# Substitutions in a minibinder against a SnoaL-like protein

The starting design is a helical, 89-residue minibinder modelled against a SnoaL-like domain-containing protein from Actinomycetes.

Target sequence: MTLDPDAVVRRLQECFNTRQFDQADELHTPNFFSHALGTTGFDAGKSVWRSLVTQFPDIRVVAEDVLVDRDRVAVRSSVEGLPVADGGPSPMMIEIFRIDNGRIAENWAVGTGLPYSAETL

Starting design: MNLKELIKKAVDDNDLFLIVLKVLIPGNDEMIEEFKKLAKKAKTKKSKEELTEKVLEKVAEVNPFIAMAGFSDDILDKIKKKYKKKKKQ

Predicted starting complex, target first:
Amino acid sequence: MTLDPDAVVRRLQECFNTRQFDQADELHTPNFFSHALGTTGFDAGKSVWRSLVTQFPDIRVVAEDVLVDRDRVAVRSSVEGLPVADGGPSPMMIEIFRIDNGRIAENWAVGTGLPYSAETL
Amino acid sequence: MNLKELIKKAVDDNDLFLIVLKVLIPGNDEMIEEFKKLAKKAKTKKSKEELTEKVLEKVAEVNPFIAMAGFSDDILDKIKKKYKKKKKQ
């Protein structure tokens, strides 16, 4: 059974939210490419997921908008369980996925209000 | 340019590597020094790729959001600006 494009992405978020990281492997094509990381295969993204949960045990993603156009899915998600700076934007991500025969073949991601720091040189 | 490509380029340029590491794993000075030593020893394509993967793994551990969704043109522009300033000195 081949999932609809938006169902694949919602299942991916479910895997993250329930910490079923290995179950997300089957949601990706063998040659899945992450444009943010520059990596092939889901293993690097799974490692990021583990680090996120280790640092933020209550982290959850909530799809706010899911837009489907043919083999592309765009998702605007709020990210819960993170510290929010006073006066700062609420944590959110926008992701674009290309779906190939019911599996994620590549993705792009950007976020705002996320807890990270860049070196202030 | 994506995160892995940036790290890979930086492994071959000590000045760029220091800047990139300080941006991506801030406050990890001991690990930054270790990566700089490894970059000096990495002579083959394979050893450079292995170092790139180790740096990427550390970035995912220290800055998982920058690894996944925080690496932007703004961050890249900041790195480029700092690199240009350093080369003028």

Binder helix 5 supplies the centre of the interface, with P64, F65, I66 and M68 against a largely hydrophobic target surface that includes L52, F56, M93 and Y116. Near the binder's N terminus, L3 and K4 form backbone hydrogen bonds with target loop residues A36 and L37, while the backbone of binder helix 4 bonds to target S51 and Q55.

All structures and outcomes here are computed, and none has been confirmed by experiment. Each candidate is made from, and compared with, the best design so far, called the incumbent.

## The N terminus and other contact sites

Candidate 1 combines N to V at position 2, E to Q at 61 and K to L at 82. Binder N2 touches target L37 and G38, the E61 backbone bonds to target Q55, and K82 meets target L121. The predicted effect on binding is unfavorable. V2 shifts toward target H35 and the other two keep their partners, but binder L3 loses its backbone bond, which may contribute.

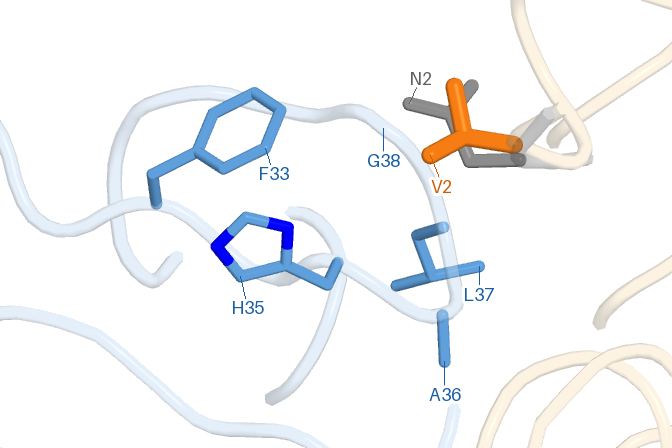
N to V at binder position 2, with the old side chain gray, the new one orange and target residues, including H35, L37 and G38, blue. Throughout, dashed lines are the polar contacts of just the one model drawn; only those that persist from model to model count as bonds in the text.

Candidate 2 carries L to E at position 3, L to F at 56 and F to I at 65. L3 holds target A36 and L37, L56 grazes target L37 and T39, and F65 sits in the hydrophobic patch. The computed outcome is a loss of binding. Binder F56 makes firmer contact, but positions 3 and 4 release the target loop and I65 misses target I59 and P115. Either loss could matter.

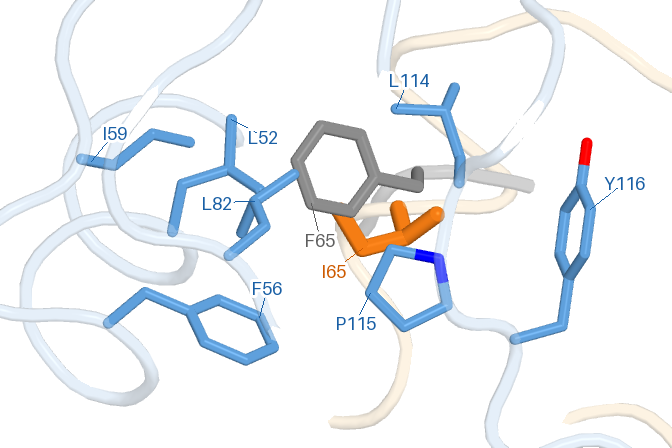
F to I at binder position 65, among target L52, F56, I59 and P115.

Candidate 3 changes K to R at position 22, which has no lasting target contact. With this substitution, the modelled complex holds about as before. R22 only brushes target T120, probably too lightly to matter.

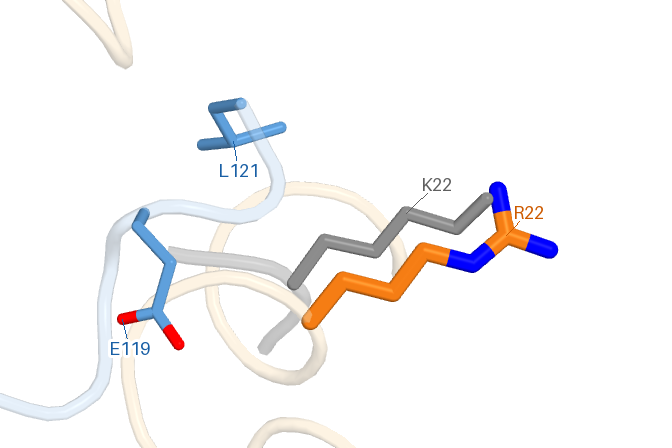
K to R at binder position 22, with target E119 and L121.

Candidate 4 changes L to F at position 3, where leucine rests on target L37 and bonds through its backbone to A36. The substitution reduces predicted affinity. F3 keeps only glancing contact and the bond disappears, suggesting that the ring fits poorly where the two backbones meet.

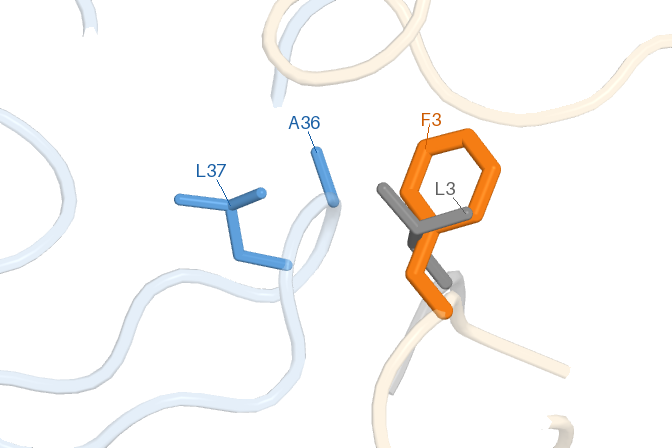
L to F at binder position 3, beside target A36 and L37.

Candidate 5 combines N to A at position 2 with K to R at both 22 and 78. Of the old residues, only N2 steadily touches the target, at L37 and G38. With these included, the binder is expected to track the incumbent closely. R78 gains a salt bridge to target E119 while A2 loosens its contact, so the effects may be small or may cancel.

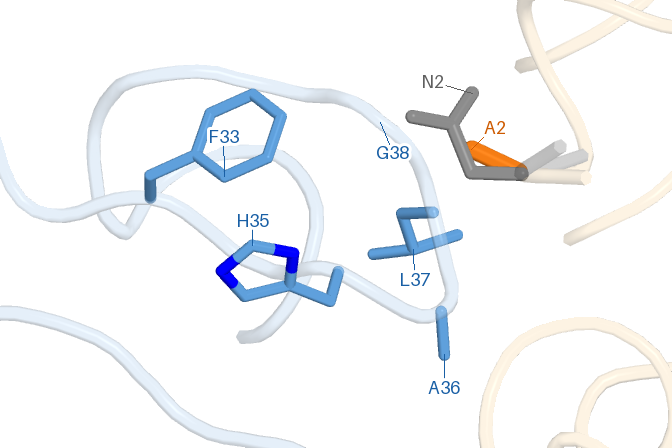
N to A at binder position 2, beside target H35 through G38.

## Helices 4 and 5 and their connecting loop

Candidate 6 changes A to R at position 60, whose backbone bonds to target S51. In predicted binding, it is neither a gain nor a loss. R60 keeps that bond and reaches target A44 and V48, but binder L3 and K4 lose their backbone bonds, possibly offsetting the added contact.

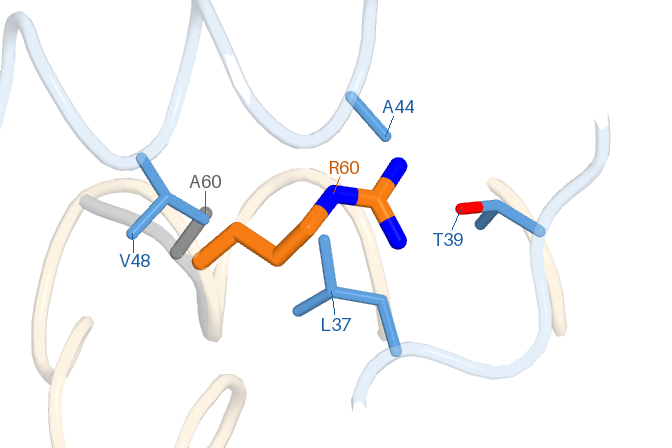
A to R at binder position 60, with target L37, T39, A44 and V48.

Candidate 7 brings K to M at position 4, K to L at 22 and N to H at 63. K4 bonds to target L37 and N63 to the backbone of target S117, while K22 has no steady partner. The computed verdict is strongly unfavorable. The binder cannot be placed reliably, so contacts do not identify the cause.

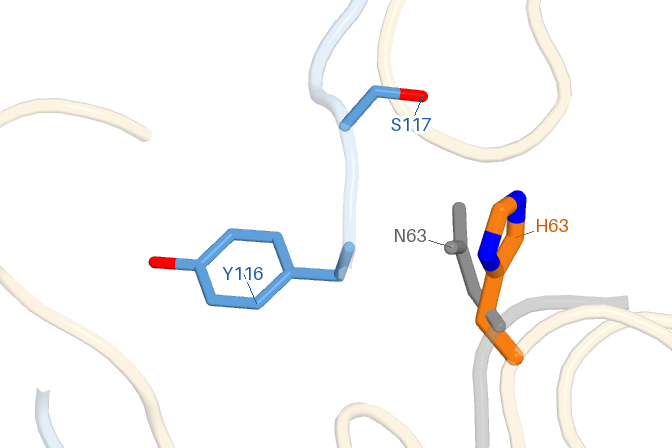
N to H at binder position 63, overlaid on the incumbent's pose near target Y116 and S117.

Candidate 8 changes F to H at position 65, whose ring contacts target L52, F56, I59, L82, L114, P115 and Y116. The result is a large predicted loss of binding. No dependable pose emerges, plausibly because polar histidine is costly to bury among these hydrophobic side chains.

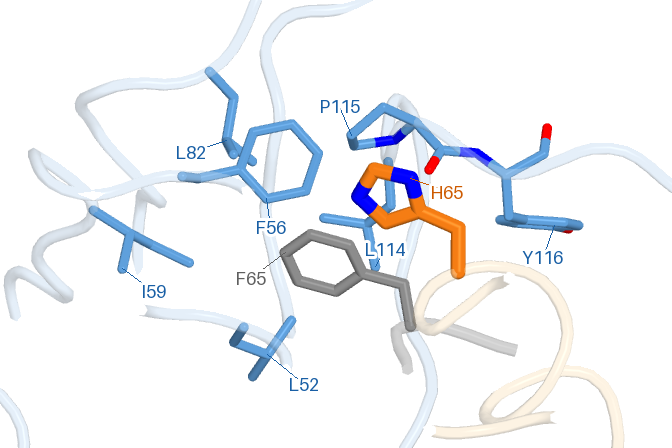
F to H at binder position 65, overlaid on the incumbent's pose among target L52, F56, L82 and Y116.

## Helices 5 and 6

Candidate 9 changes K to E at position 78, a helix 6 site without steady target contact. Owing to this substitution, the modelled complex strengthens greatly, and the candidate becomes the incumbent. E78 also has no steady partner, but binder A67 gains target A36, and M68 gains target A109 and V110 as A69 releases V110. The charge reversal may act indirectly on how helix 5 sits, though the contacts do not establish this.

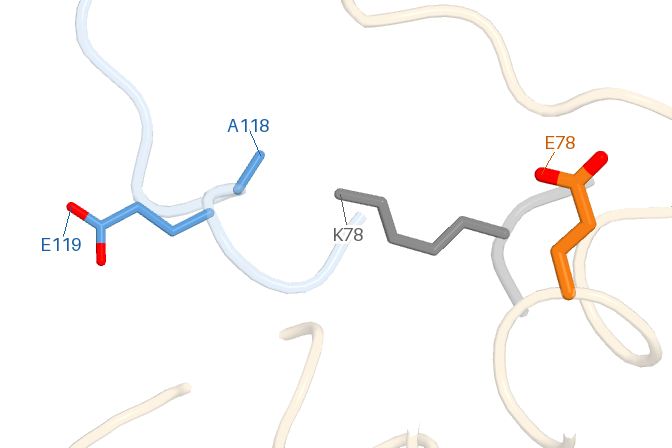
K to E at binder position 78, with target A118 and E119.

Candidate 10 changes P to H at position 64, which lies against target S51, L52 and Q55. The substitution sharply reduces predicted affinity, and the binder's placement becomes uncertain. Proline probably both fits this surface and shapes the start of helix 5.

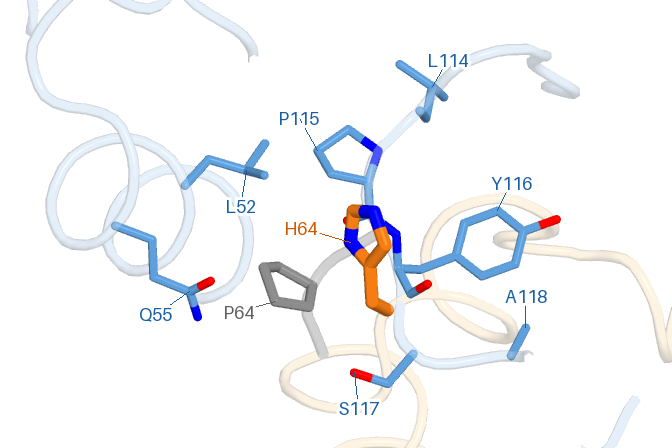
P to H at binder position 64, overlaid on the incumbent's pose near target L52, Q55 and Y116.

Candidate 11 changes I to V at position 66, which leans on target Y116. With valine present, predicted binding stays close to the incumbent's. V66 only skims target Y116 and S117, suggesting that the extra methyl group contributes little.

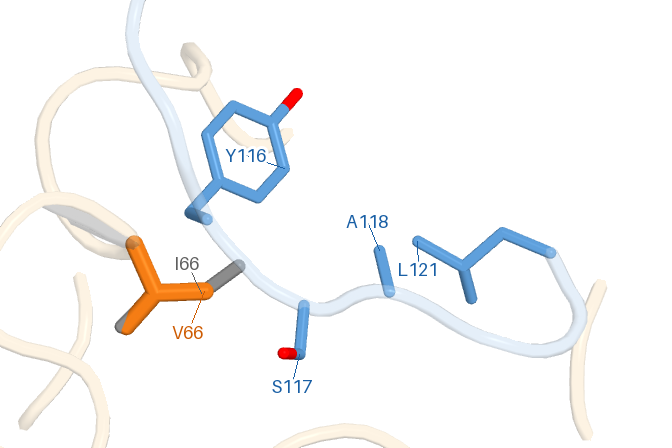
I to V at binder position 66, beside target Y116 and S117.

Candidate 12 changes K to L at position 86, which lightly touches target T120. For predicted binding, this is a step backward. L86 has no steady partner, and despite new contacts elsewhere, binder A67 and M68 lose those that arrived with E78. A shift in seating may be responsible.

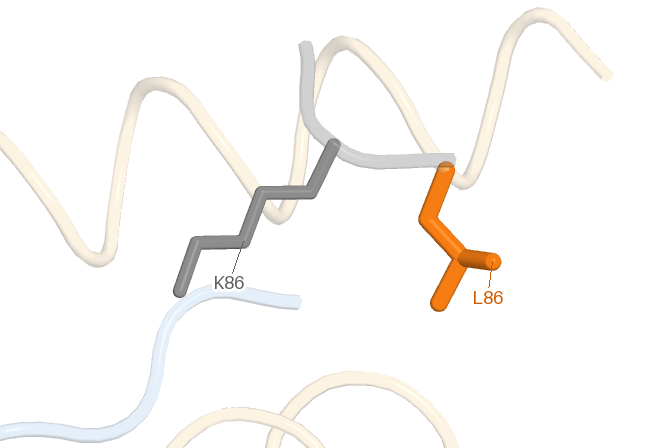
K to L at binder position 86, with the old binder overlaid on the new pose and no target residue near enough to draw.

Candidate 13 changes P to N at position 64, again at the contact with target S51, L52 and Q55. The prediction is strongly unfavorable, with no reliable pose. Because asparagine fares like the larger histidine, losing proline's rigid, nonpolar ring seems a likelier cause than bulk alone.

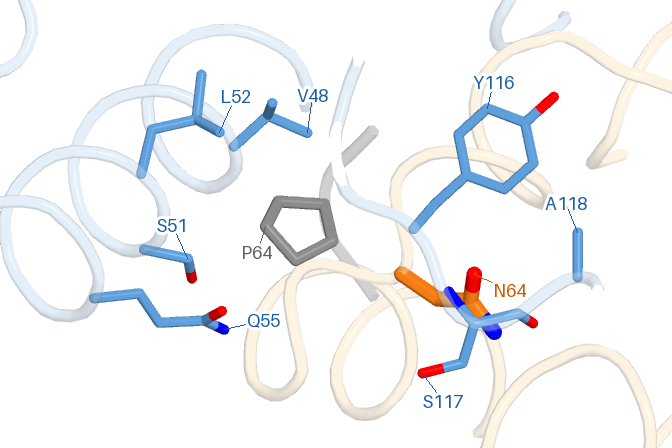
P to N at binder position 64, overlaid on the incumbent's pose near target S51, L52 and Q55.

## The hydrophobic centre and its rim

Candidate 14 changes A to I at position 60, where alanine offers only its backbone bond to target S51. The outcome is a predicted gain in binding, and I60 is carried forward with E78. Isoleucine keeps the bond and adds contact with target S47 and V48. Unlike arginine earlier, it does so without costing the N-terminal bonds, which may explain the difference.

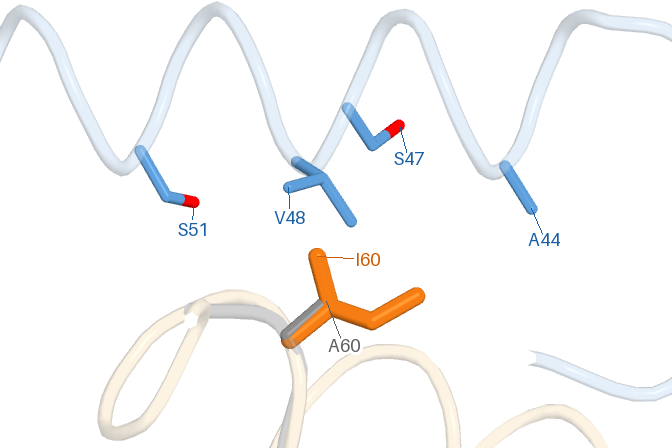
A to I at binder position 60, beside target S47, V48 and S51.

Candidate 15 changes P to H at position 26, a loop residue touching target S117. The modelled complex remains about as strong. H26 instead contacts and hydrogen bonds to target E119, apparently an even exchange.

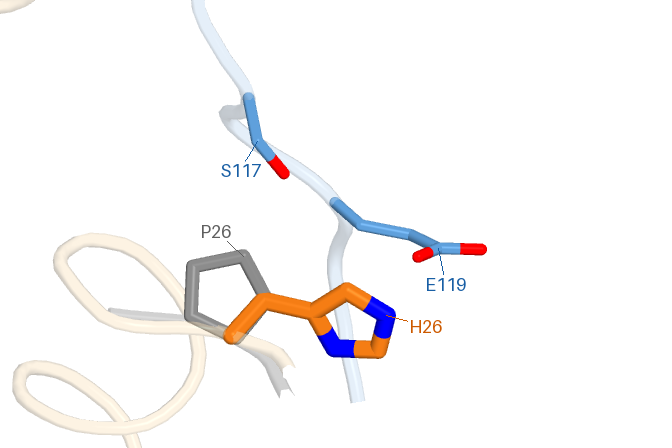
P to H at binder position 26, with target S117 and E119.

Candidate 16 combines N to S at position 2, F to L at 65 and F to P at 71. N2 touches target L37 and G38, F65 occupies the hydrophobic patch, and F71 has no steady partner. Together the substitutions enhance predicted affinity, and all three enter the incumbent. L65 meets target L52, F56, L82, P115 and Y116, while S2 and P71 graze the target loop around A36. Binder A67 and M68 shift toward target V48 and L52, respectively. Leucine appears to preserve the hydrophobic fit, but no single substitution can be credited.

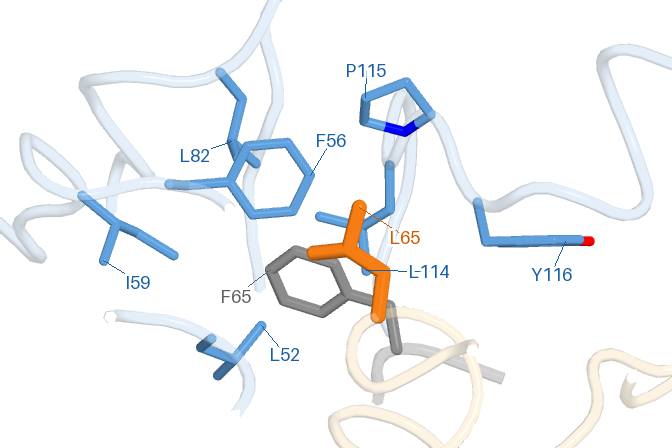
F to L at binder position 65, among target L52, F56, L82, P115 and Y116.

Candidate 17 changes N to Q at position 63, which bonds to the backbone of target S117. With glutamine included, the binder is expected to roughly match the incumbent. Q63 keeps the bond, so either amide seems to serve.

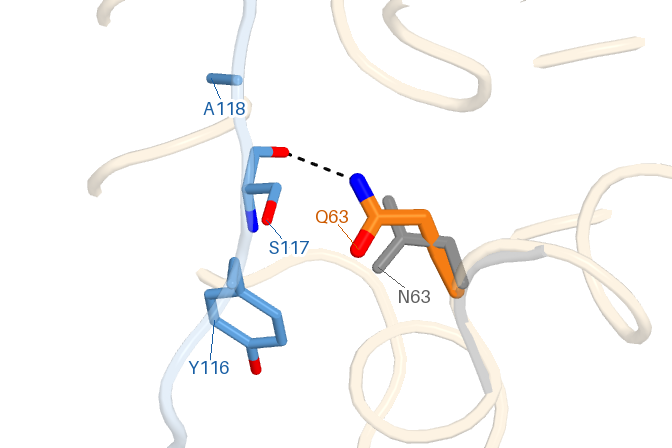
N to Q at binder position 63, beside target Y116, S117 and A118.

Candidate 18 repeats I to V at position 66, which still contacts target Y116. In computed binding, it neither gains nor loses, and the incumbent stands. V66 retains the contact, again suggesting tolerance for a smaller hydrophobic side chain.

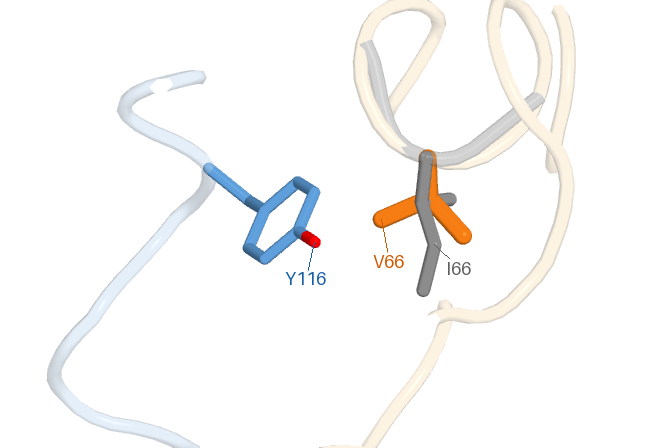
I to V at binder position 66, beside target Y116.

## The interface as a whole

The best design is candidate 16, predicted to bind far better than the start. It carries S2, I60, L65, P71 and E78.

Final design: MSLKELIKKAVDDNDLFLIVLKVLIPGNDEMIEEFKKLAKKAKTKKSKEELTEKVLEKVIEVNPLIAMAGPSDDILDEIKKKYKKKKKQ

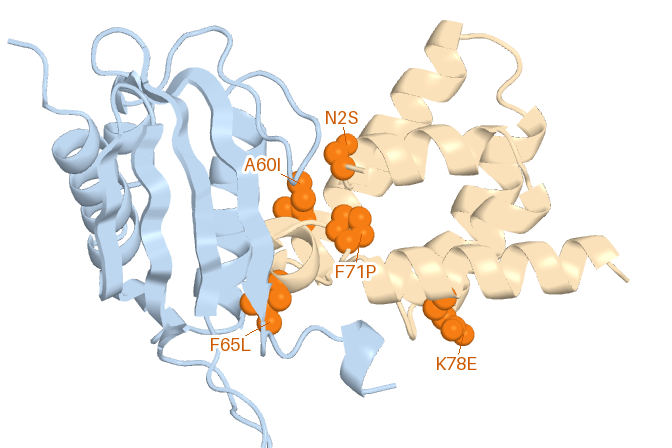
The final complex, with the target pale blue, the binder pale orange and side chains that differ from the start as orange spheres.

The predictions favor a binder that presents a hydrophobic helix to target L52, F56, L82, M93 and Y116. That helix starts with proline at 64, followed by leucine or phenylalanine at 65 and isoleucine or valine at 66, with M68 alongside. Around it, they favor isoleucine at 60 against target V48, an amide at 63 for the backbone of target S117, and leucine at 3, with the backbone bonds to target A36 and L37 intact. In binder helix 6, glutamate at 78 and lysine at 86 are preferred, although neither makes substantial direct contact.

The predictions argue against histidine or asparagine at 64, histidine at 65, phenylalanine at 3 and leucine at 86. Candidates that add polar bonds to target E119 show no net predicted benefit.